A leucine closed the target's chain, offering a greasy side chain and a terminal carboxylate in a single residue. It belonged to a site made mostly of loops, on a DUF1667 domain-containing protein from Clostridiaceae.

This was the target: MECKKLICIGCPKGCELTVFLDGKQVTKVEGNHCKKGAAYGEKEVTAPTRIVTSTVPVLEGEIPVVPVKTAFDIPKDKILACVQALKNVKVTAPVEIGDVIVHDIVHTGVDVVATKKIRVNATKKYLYKEL

And this was the starting binder, a nanobody: EVQLVESGGGLVQAGGSLRLSCAASGRTFRRLTVGWFRQAPGKERTFVARIYRNGSITYYADSVKGRFTISRDNAKNTVYLQMNSLKPEDTAIYYCAARHVVIYEDGPPYWGQGTQVTVSS

Folding the sequences together gives this model.
């Protein structure tokens, strides 16, 4: 039997939870003041999710990269795939906060969005056949 | 996917004016950088003008600066090229091209079919 401790974010009390496991099966959650805390504890140990942050190259930008994040949590077991998918993505300035950079990252239903405005660098132009 | 349709080409005397239009289909017009290119007979396609998605940033080839103006109307999903003081050397097929702000490795720019502009002396 294994136990894990975590802080419930399901209500303003911030209960300290103890989640008991037998293998992969949650057997008990203690320390919660309401049903939301018990559900949170079970979900967190069985189906964890996270926000992923990263950077993406920016062409013609005053800064050559833009920070990005997943708009919502994604399953923890998809984090590596998400990071790998972002390695092949580039953007062109200008970039606005909230711009969708990747739609439906790794089949999560969650978009990856820009978190910083990046202006065009006026001294760098595409002059020839590039758009 | 974006489809681009040029219009407004034709025959005009030197010193005259034309306005080319590039109508874009699809829901992503506001996210497009749009440009005009031209190809004269027997020559390679060359850059004419570019307008970024924010509309206030434009670039022009030296050969057209002061004579041509690129603009966009987001309500009509259309980019315009106003061509003034036309010269015979402006004779070419004019192409509209567009690119998303996001570049996927397999996502080349979109091109229209072109519209002929002929400037007679």
């Amino acid at each position: 039997m294994e136990c894990k401790k975590l802080i419930c974010i399901g209500c303003p009390k911030g209960c300290e939870l103890t989640v008991f496991l037998d293998g992969k099966q949650v057997t008990k959650v203690e320390g919660n003041h309401c049903k939301k805390g018990a559900a949170y504890g079970e979900k967190e140990v069985t189906a964890p999710t996270r926000i992923v942050t990263s950077t993406v190259p920016v062409l013609e930008g005053e800064i050559p990269v833009v920070p990005v994040k997943t708009a919502f949590d994604i399953p923890k077991d998809k984090i590596l795939a998400c990071v790998q998918a972002l390695k092949n993505v580039k953007v062109t300035a200008p970039v606005e906060i909230g711009d969708v950079i990747v739609h439906d990252i790794v089949h999560t239903g969650v978009d990856v969005v820009a978190t910083k405005k990046i202006r065009v660098n006026a001294t760098k132009k595409y002059l020839y056949k590039e758009l | 996917e974006v489809q681009l349709v040029e219009s407004g080409g034709g025959l005009v005397q030197a010193g005259g004016s034309l306005r080319l239009s590039c109508a874009a289909s699809g829901r992503t017009f506001r996210r497009l950088t749009v440009g005009w290119f031209r190809q004269a007979p027997g020559k390679e396609r060359t850059f004419v003008a570019r307008i970024y998605r924010n509309g206030s940033i434009t670039y022009y080839a030296d050969s057209v600066k002061g004579r041509f103006t690129i603009s966009r109307d987001n309500a009509k999903n259309t980019v315009y090229l106003q061509m003034n003081s036309l010269k015979p050397e402006d004779t070419a097929i004019y192409y509209c091209a567009a690119r998303h702000v996001v570049i996927y490795e397999d996502g080349p720019p979109y091109w229209g079919q072109g519209t002929q502009v002929t400037v007679s002396s």

Numbering ran sequentially along each chain, with no antibody scheme. Every structure and every effect on binding was a computer prediction, not a measurement. Each variant was compared with its parent, the best design up to that point.

## Variant 1: positions 54 and 59

We begin in the binder's CDR2 loop, with N to G at position 54 and Y to T at position 59. The starting design had no reliable placement, so the old contacts were unknown. The pair was a predicted gain for binding and was kept. G54 grazed target P94, while T59 found no lasting partner. Smaller residues may have let the loop settle, but these sparse contacts explained little.

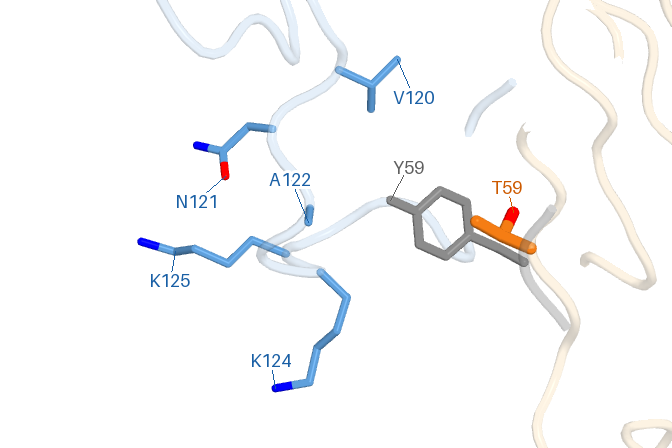
Y to T at position 59, with the old side chain gray, the new one orange, and target V120, N121, A122, K124 and K125 blue. Only one of the repeated predictions is pictured each time, with dashes for its possible hydrogen bonds; the description keeps to bonds found in a majority of the models.

## Variant 2: position 59

Next came T to R at position 59, where threonine had held nothing steadily. Placed in the parent, this replacement favorably shifted modelled binding and was carried forward. The arginine brushed target V120, N121, A122 and K124, while binder R50 lost its contacts with target L127. Longer reach plausibly helped, though the new contacts were light.

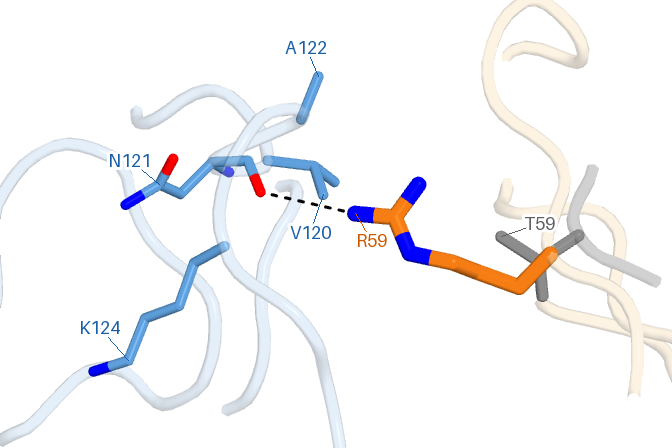
T to R at position 59, beside target V120, N121, A122 and K124.

## Variant 3: positions 33 and 55

T to I at position 33, in CDR1, came with G to D at position 55, in CDR2. The threonine had rested on target L131, that terminal leucine, and the glycine had no regular partner. The computed verdict was affinity-enhancing, and both stayed.

I33 lay against target T92 as well as L131, while D55 remained unengaged. Nearby contacts rearranged: binder Y52 now met target T92, for example, and binder I103 left target L59. A larger nonpolar side chain probably suited this patch, but neither replacement was tested alone.

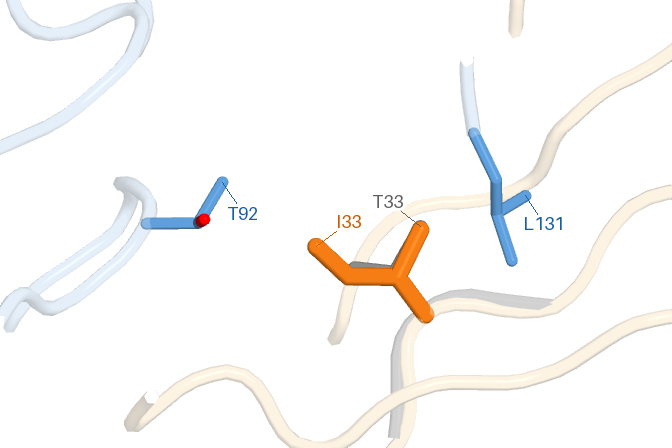
T to I at position 33, with target T92 and L131 and the old binder laid onto the new pose.

## Variant 4: positions 99 and 103

In CDR3, R to Y at position 99 was paired with I to H at position 103. R99 had hydrogen-bonded to target T92 and the L131 backbone, and leaned on L131. I103 had shared a backbone hydrogen bond with target K90. After these replacements, the binder was predicted to bind far more loosely, so the parent stayed. No dependable pose emerged. Losing arginine's charge near the chain end was one possible cause.

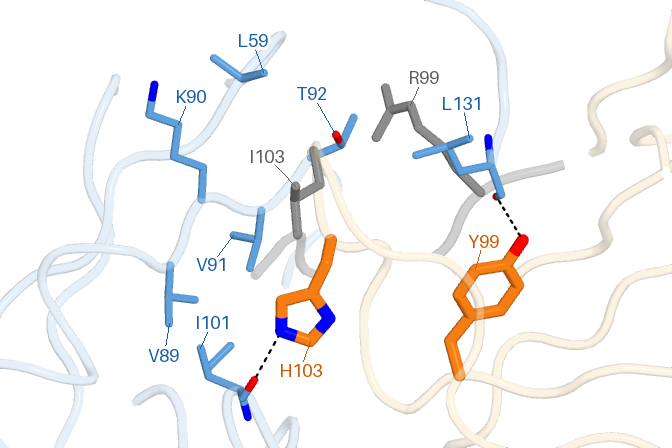
R to Y at position 99 and I to H at position 103, among target residues including K90, T92 and L131.

## Variant 5: positions 101 and 104

Still in CDR3, the replacements were V to K at position 101 and Y to G at position 104. V101 had bonded backbone to backbone with target T92, and Y104 had covered target V89 and V102. Together they were a large predicted loss for binding and were dropped. The binder could no longer be placed with confidence. Adding a charge and removing a ring along a largely nonpolar stretch could each have hurt.

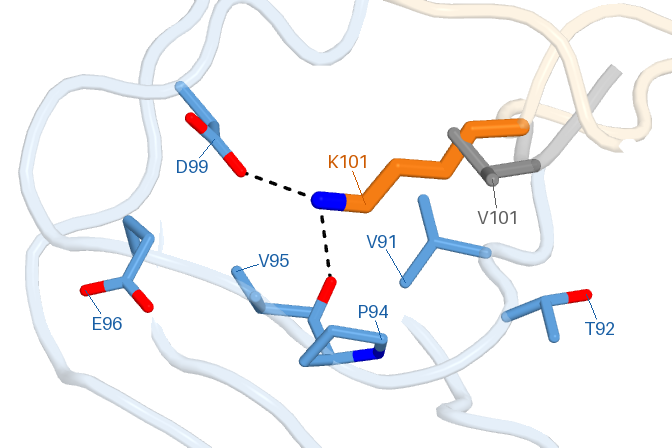
V to K at position 101, near target V91, T92, P94, V95, E96 and D99.

## Variant 6: positions 53 and 99

This variant combined R to L at position 53, in CDR2, with R to T at position 99. R53 had lain against target P94 and formed a salt bridge with target D99, while binder R99 had held target T92 and L131. In the parent, the pair shifted computed binding very unfavorably and was set aside. The pose became uncertain. Threonine was probably too short to do arginine's job, though the two effects could not be separated.

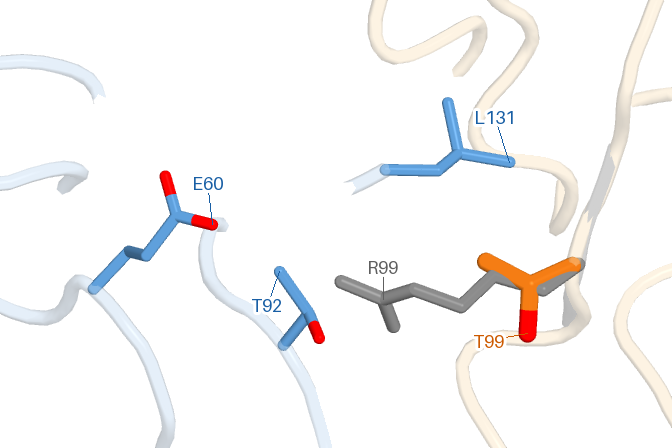
R to T at position 99, with target E60, T92 and L131 and the variant laid onto the parent's pose.

## Variant 7: positions 53 and 59

Then came R to P at position 53 and R to Y at position 59. R53 had engaged target P94 and D99, and R59 by now hydrogen-bonded to the backbone of target N121. The prediction was strongly affinity-reducing, and the parent stood.

P53 only skimmed target P94, and Y59 made glancing contacts around target N121. Binder R50, Y52 and V102 also lost contacts. Proline may have distorted CDR2, compounding the loss of the polar bonds.

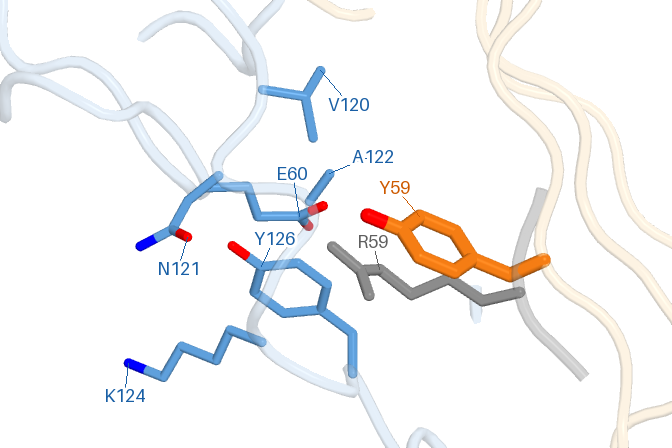
R to Y at position 59, with target E60, V120, N121, A122, K124 and Y126.

## Variant 8: positions 50 and 52

Also in CDR2, R to D at position 50 accompanied Y to K at position 52. R50 had made a salt bridge with target E60 and held target L131 by packing and a hydrogen bond. Y52 had hydrogen-bonded to the same glutamate and nestled among target T92, P94 and V120. Afterwards, the binder was expected to hold much more loosely, and neither was kept.

K52 bridged to target E60, and D50 touched target Y128, which binder F47 had left. Apparently the substitute bridge could not offset a missing ring and an acid placed near a glutamate.

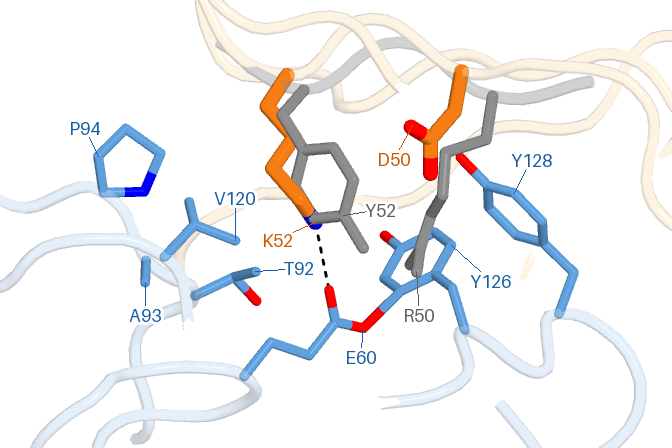
R to D at position 50 and Y to K at position 52, among target residues including E60, T92, P94, V120 and Y128.

## Variant 9: positions 53 and 109

R to A at position 53 was joined by P to V at position 109, in CDR3. The arginine had contacted target P94 and D99, and the proline had just reached target L131. This was a modelled gain for binding and became the parent.

A53 grazed target P94, V109 grazed target L131, and binder R50 lost its hydrogen bond to that leucine. The contacts did not explain the gain, but the salt bridge to target D99 was evidently dispensable here.

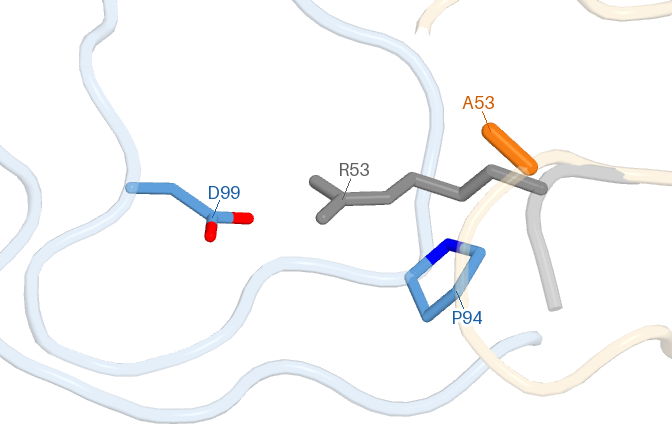
R to A at position 53, beside target P94 and D99.

## Variant 10: position 59

R to Y at position 59 now appeared alone. The arginine had bonded to the backbone of target N121 and rested on target Y128. Put into the parent, tyrosine shifted predicted binding unfavorably and was discarded. It lay against target Y126 instead, which seemingly did not repay the lost contacts.

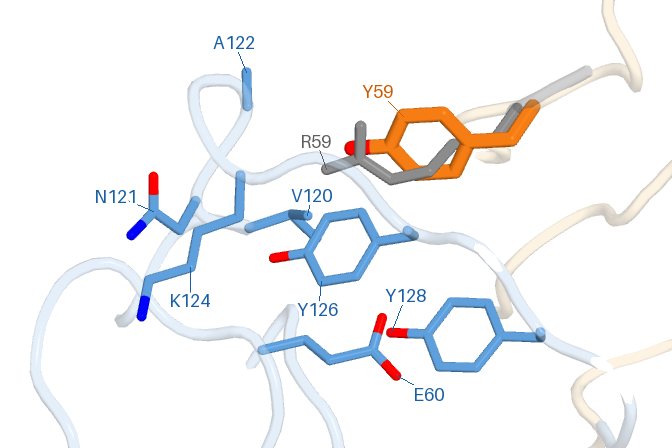
R to Y at position 59, among target residues including N121, Y126 and Y128.

## Variant 11: positions 53 and 59

A to V at position 53 came with R to F at position 59. Alanine had brushed target P94, and arginine had held target N121 and Y128. The computed call was roughly affinity-neutral, so the parent remained.

V53 still brushed target P94, and F59 settled on target A122. A positive charge at 59 was thus not indispensable. Phenylalanine may have fitted better than tyrosine, or valine may have offset a cost.

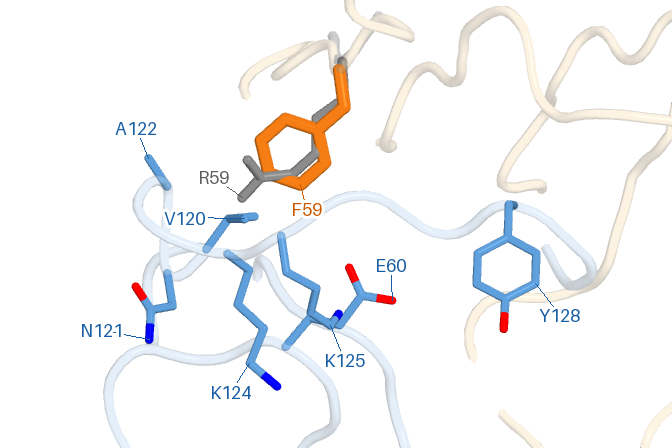
R to F at position 59, among target residues including N121, A122 and Y128.

## Variant 12: positions 99 and 102

Back in CDR3, R to W at position 99 was combined with V to I at position 102. R99 had held target T92 and L131, and binder V102 had sat against target V91 and I101. With both replaced, the binder was predicted to bind far more weakly, and the variant was dropped. It had no trustworthy pose. Lost polar bonds at 99, or crowding at either position, could have been responsible.

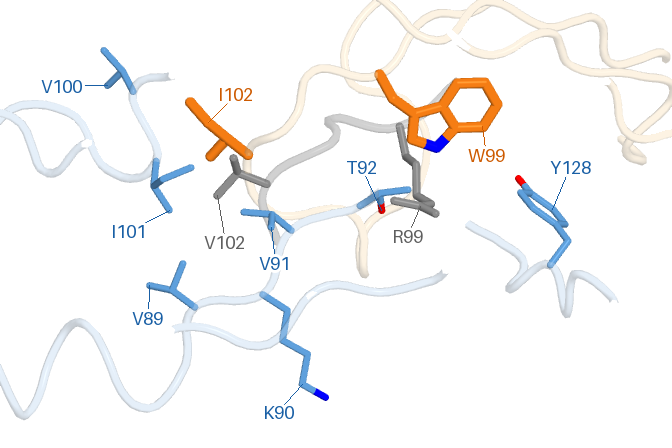
R to W at position 99 and V to I at position 102, among target residues including V91, T92 and I101.

## Variant 13: positions 59 and 104

Next were R to K at position 59 and Y to N at position 104. R59 had contacted target N121 and Y128, while Y104 lay on target V89 and the helical N88. The pair was about binding-neutral in the prediction and was not adopted.

K59 hydrogen-bonded to the backbones of target N121 and K124 and still leaned on Y128. Binder N104 only skimmed the tyrosine's former partners. Lysine seemed a fair substitute at 59, and the ring at 104 looked nonessential.

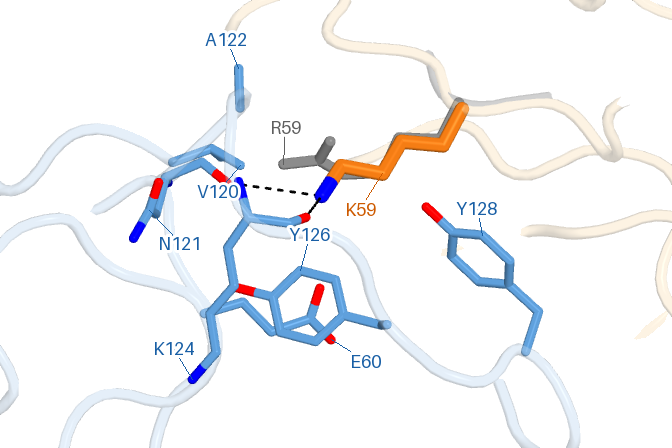
R to K at position 59, among target residues including N121, K124 and Y128.

## Variant 14: positions 99 and 105

R to K at position 99 was paired with E to L at position 105, both in CDR3. R99 had bonded to target T92 and L131, and E105 had met target N88 through packing and a backbone hydrogen bond. In the parent, these shifted modelled binding sharply for the worse and were rejected.

L105 preserved the contacts with target N88. K99 kept hold of target L131 but missed T92. This suggested that charge alone was insufficient and that arginine's forked tip was needed to span both, although a cost from the leucine was not excluded.

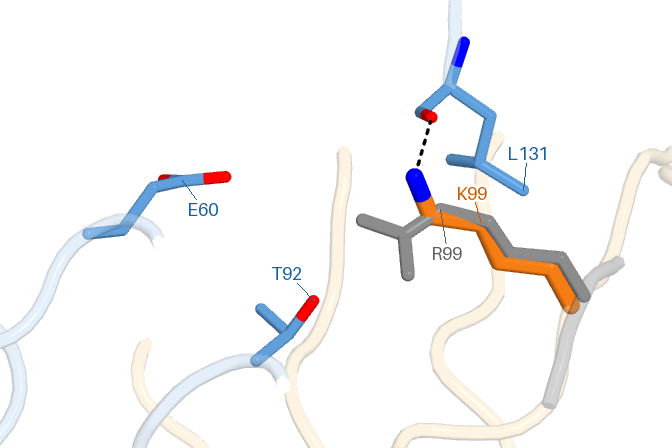
R to K at position 99, with target E60, T92 and L131.

## Variant 15: positions 105 and 107

E to P at position 105 came with G to S at position 107, also in CDR3. The glutamate had rested on target N88 and bonded to its backbone, and the glycine had no stable contact. The predicted effect was affinity-enhancing, and both were kept.

P105 stayed against target N88 without the hydrogen bond, and S107 remained free. Binder R59 gained a salt bridge with target E60 and a bond to the target's K124 backbone, while binder V102 and Y104 lost some packing. Proline may have stiffened the loop helpfully, but its share was not isolated.

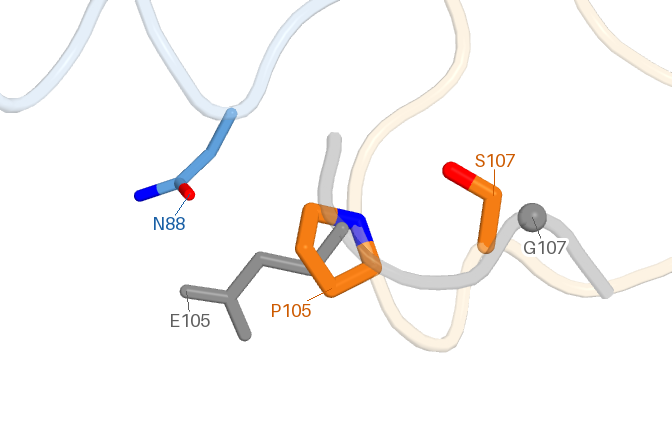
E to P at position 105 and G to S at position 107, with target N88.

## What the predictions favored

That variant was the best overall, with a confidently modelled interface and far better predicted binding than the start. It carried I33, A53, G54, D55, R59, P105, S107 and V109.

Its sequence was: EVQLVESGGGLVQAGGSLRLSCAASGRTFRRLIVGWFRQAPGKERTFVARIYAGDSITRYADSVKGRFTISRDNAKNTVYLQMNSLKPEDTAIYYCAARHVVIYPDSPVYWGQGTQVTVSS

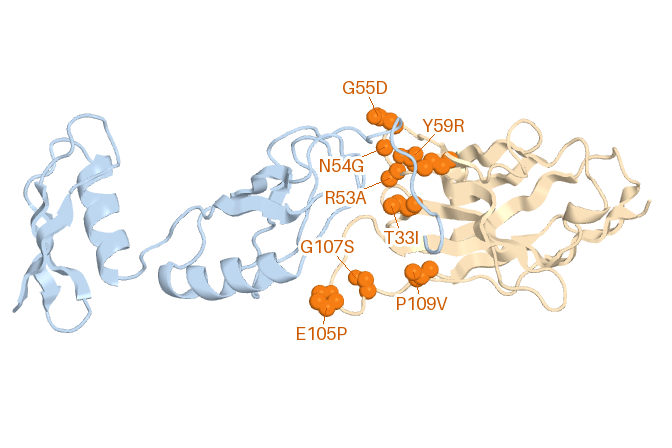
The whole final complex, with the target pale blue, the binder pale orange, and side chains that differ from the start as orange spheres.

The predictions favored a binder that surrounded the target's terminal leucine. Binder R99 linked it to target T92, while nonpolar I33 and framework F37 lay against it. Binder R50 and Y52 supplied a positive charge and a hydrogen-bonding ring for target E60. Binder positions 101 to 103 were nonpolar, with backbone bonds to target K90 and T92. At binder position 59, a long hydrogen-bond donor did well, though phenylalanine was tolerated in one pairing, and a small side chain sufficed at 53.

The predictions disfavored tyrosine at 59. They also went against variants carrying proline at 53, an acid at 50 with lysine at 52, or lysine at 101 with glycine at 104, all judged only in pairs. Most consistently, they favored keeping arginine at 99: every variant that replaced it, always alongside another replacement, had far weaker predicted binding.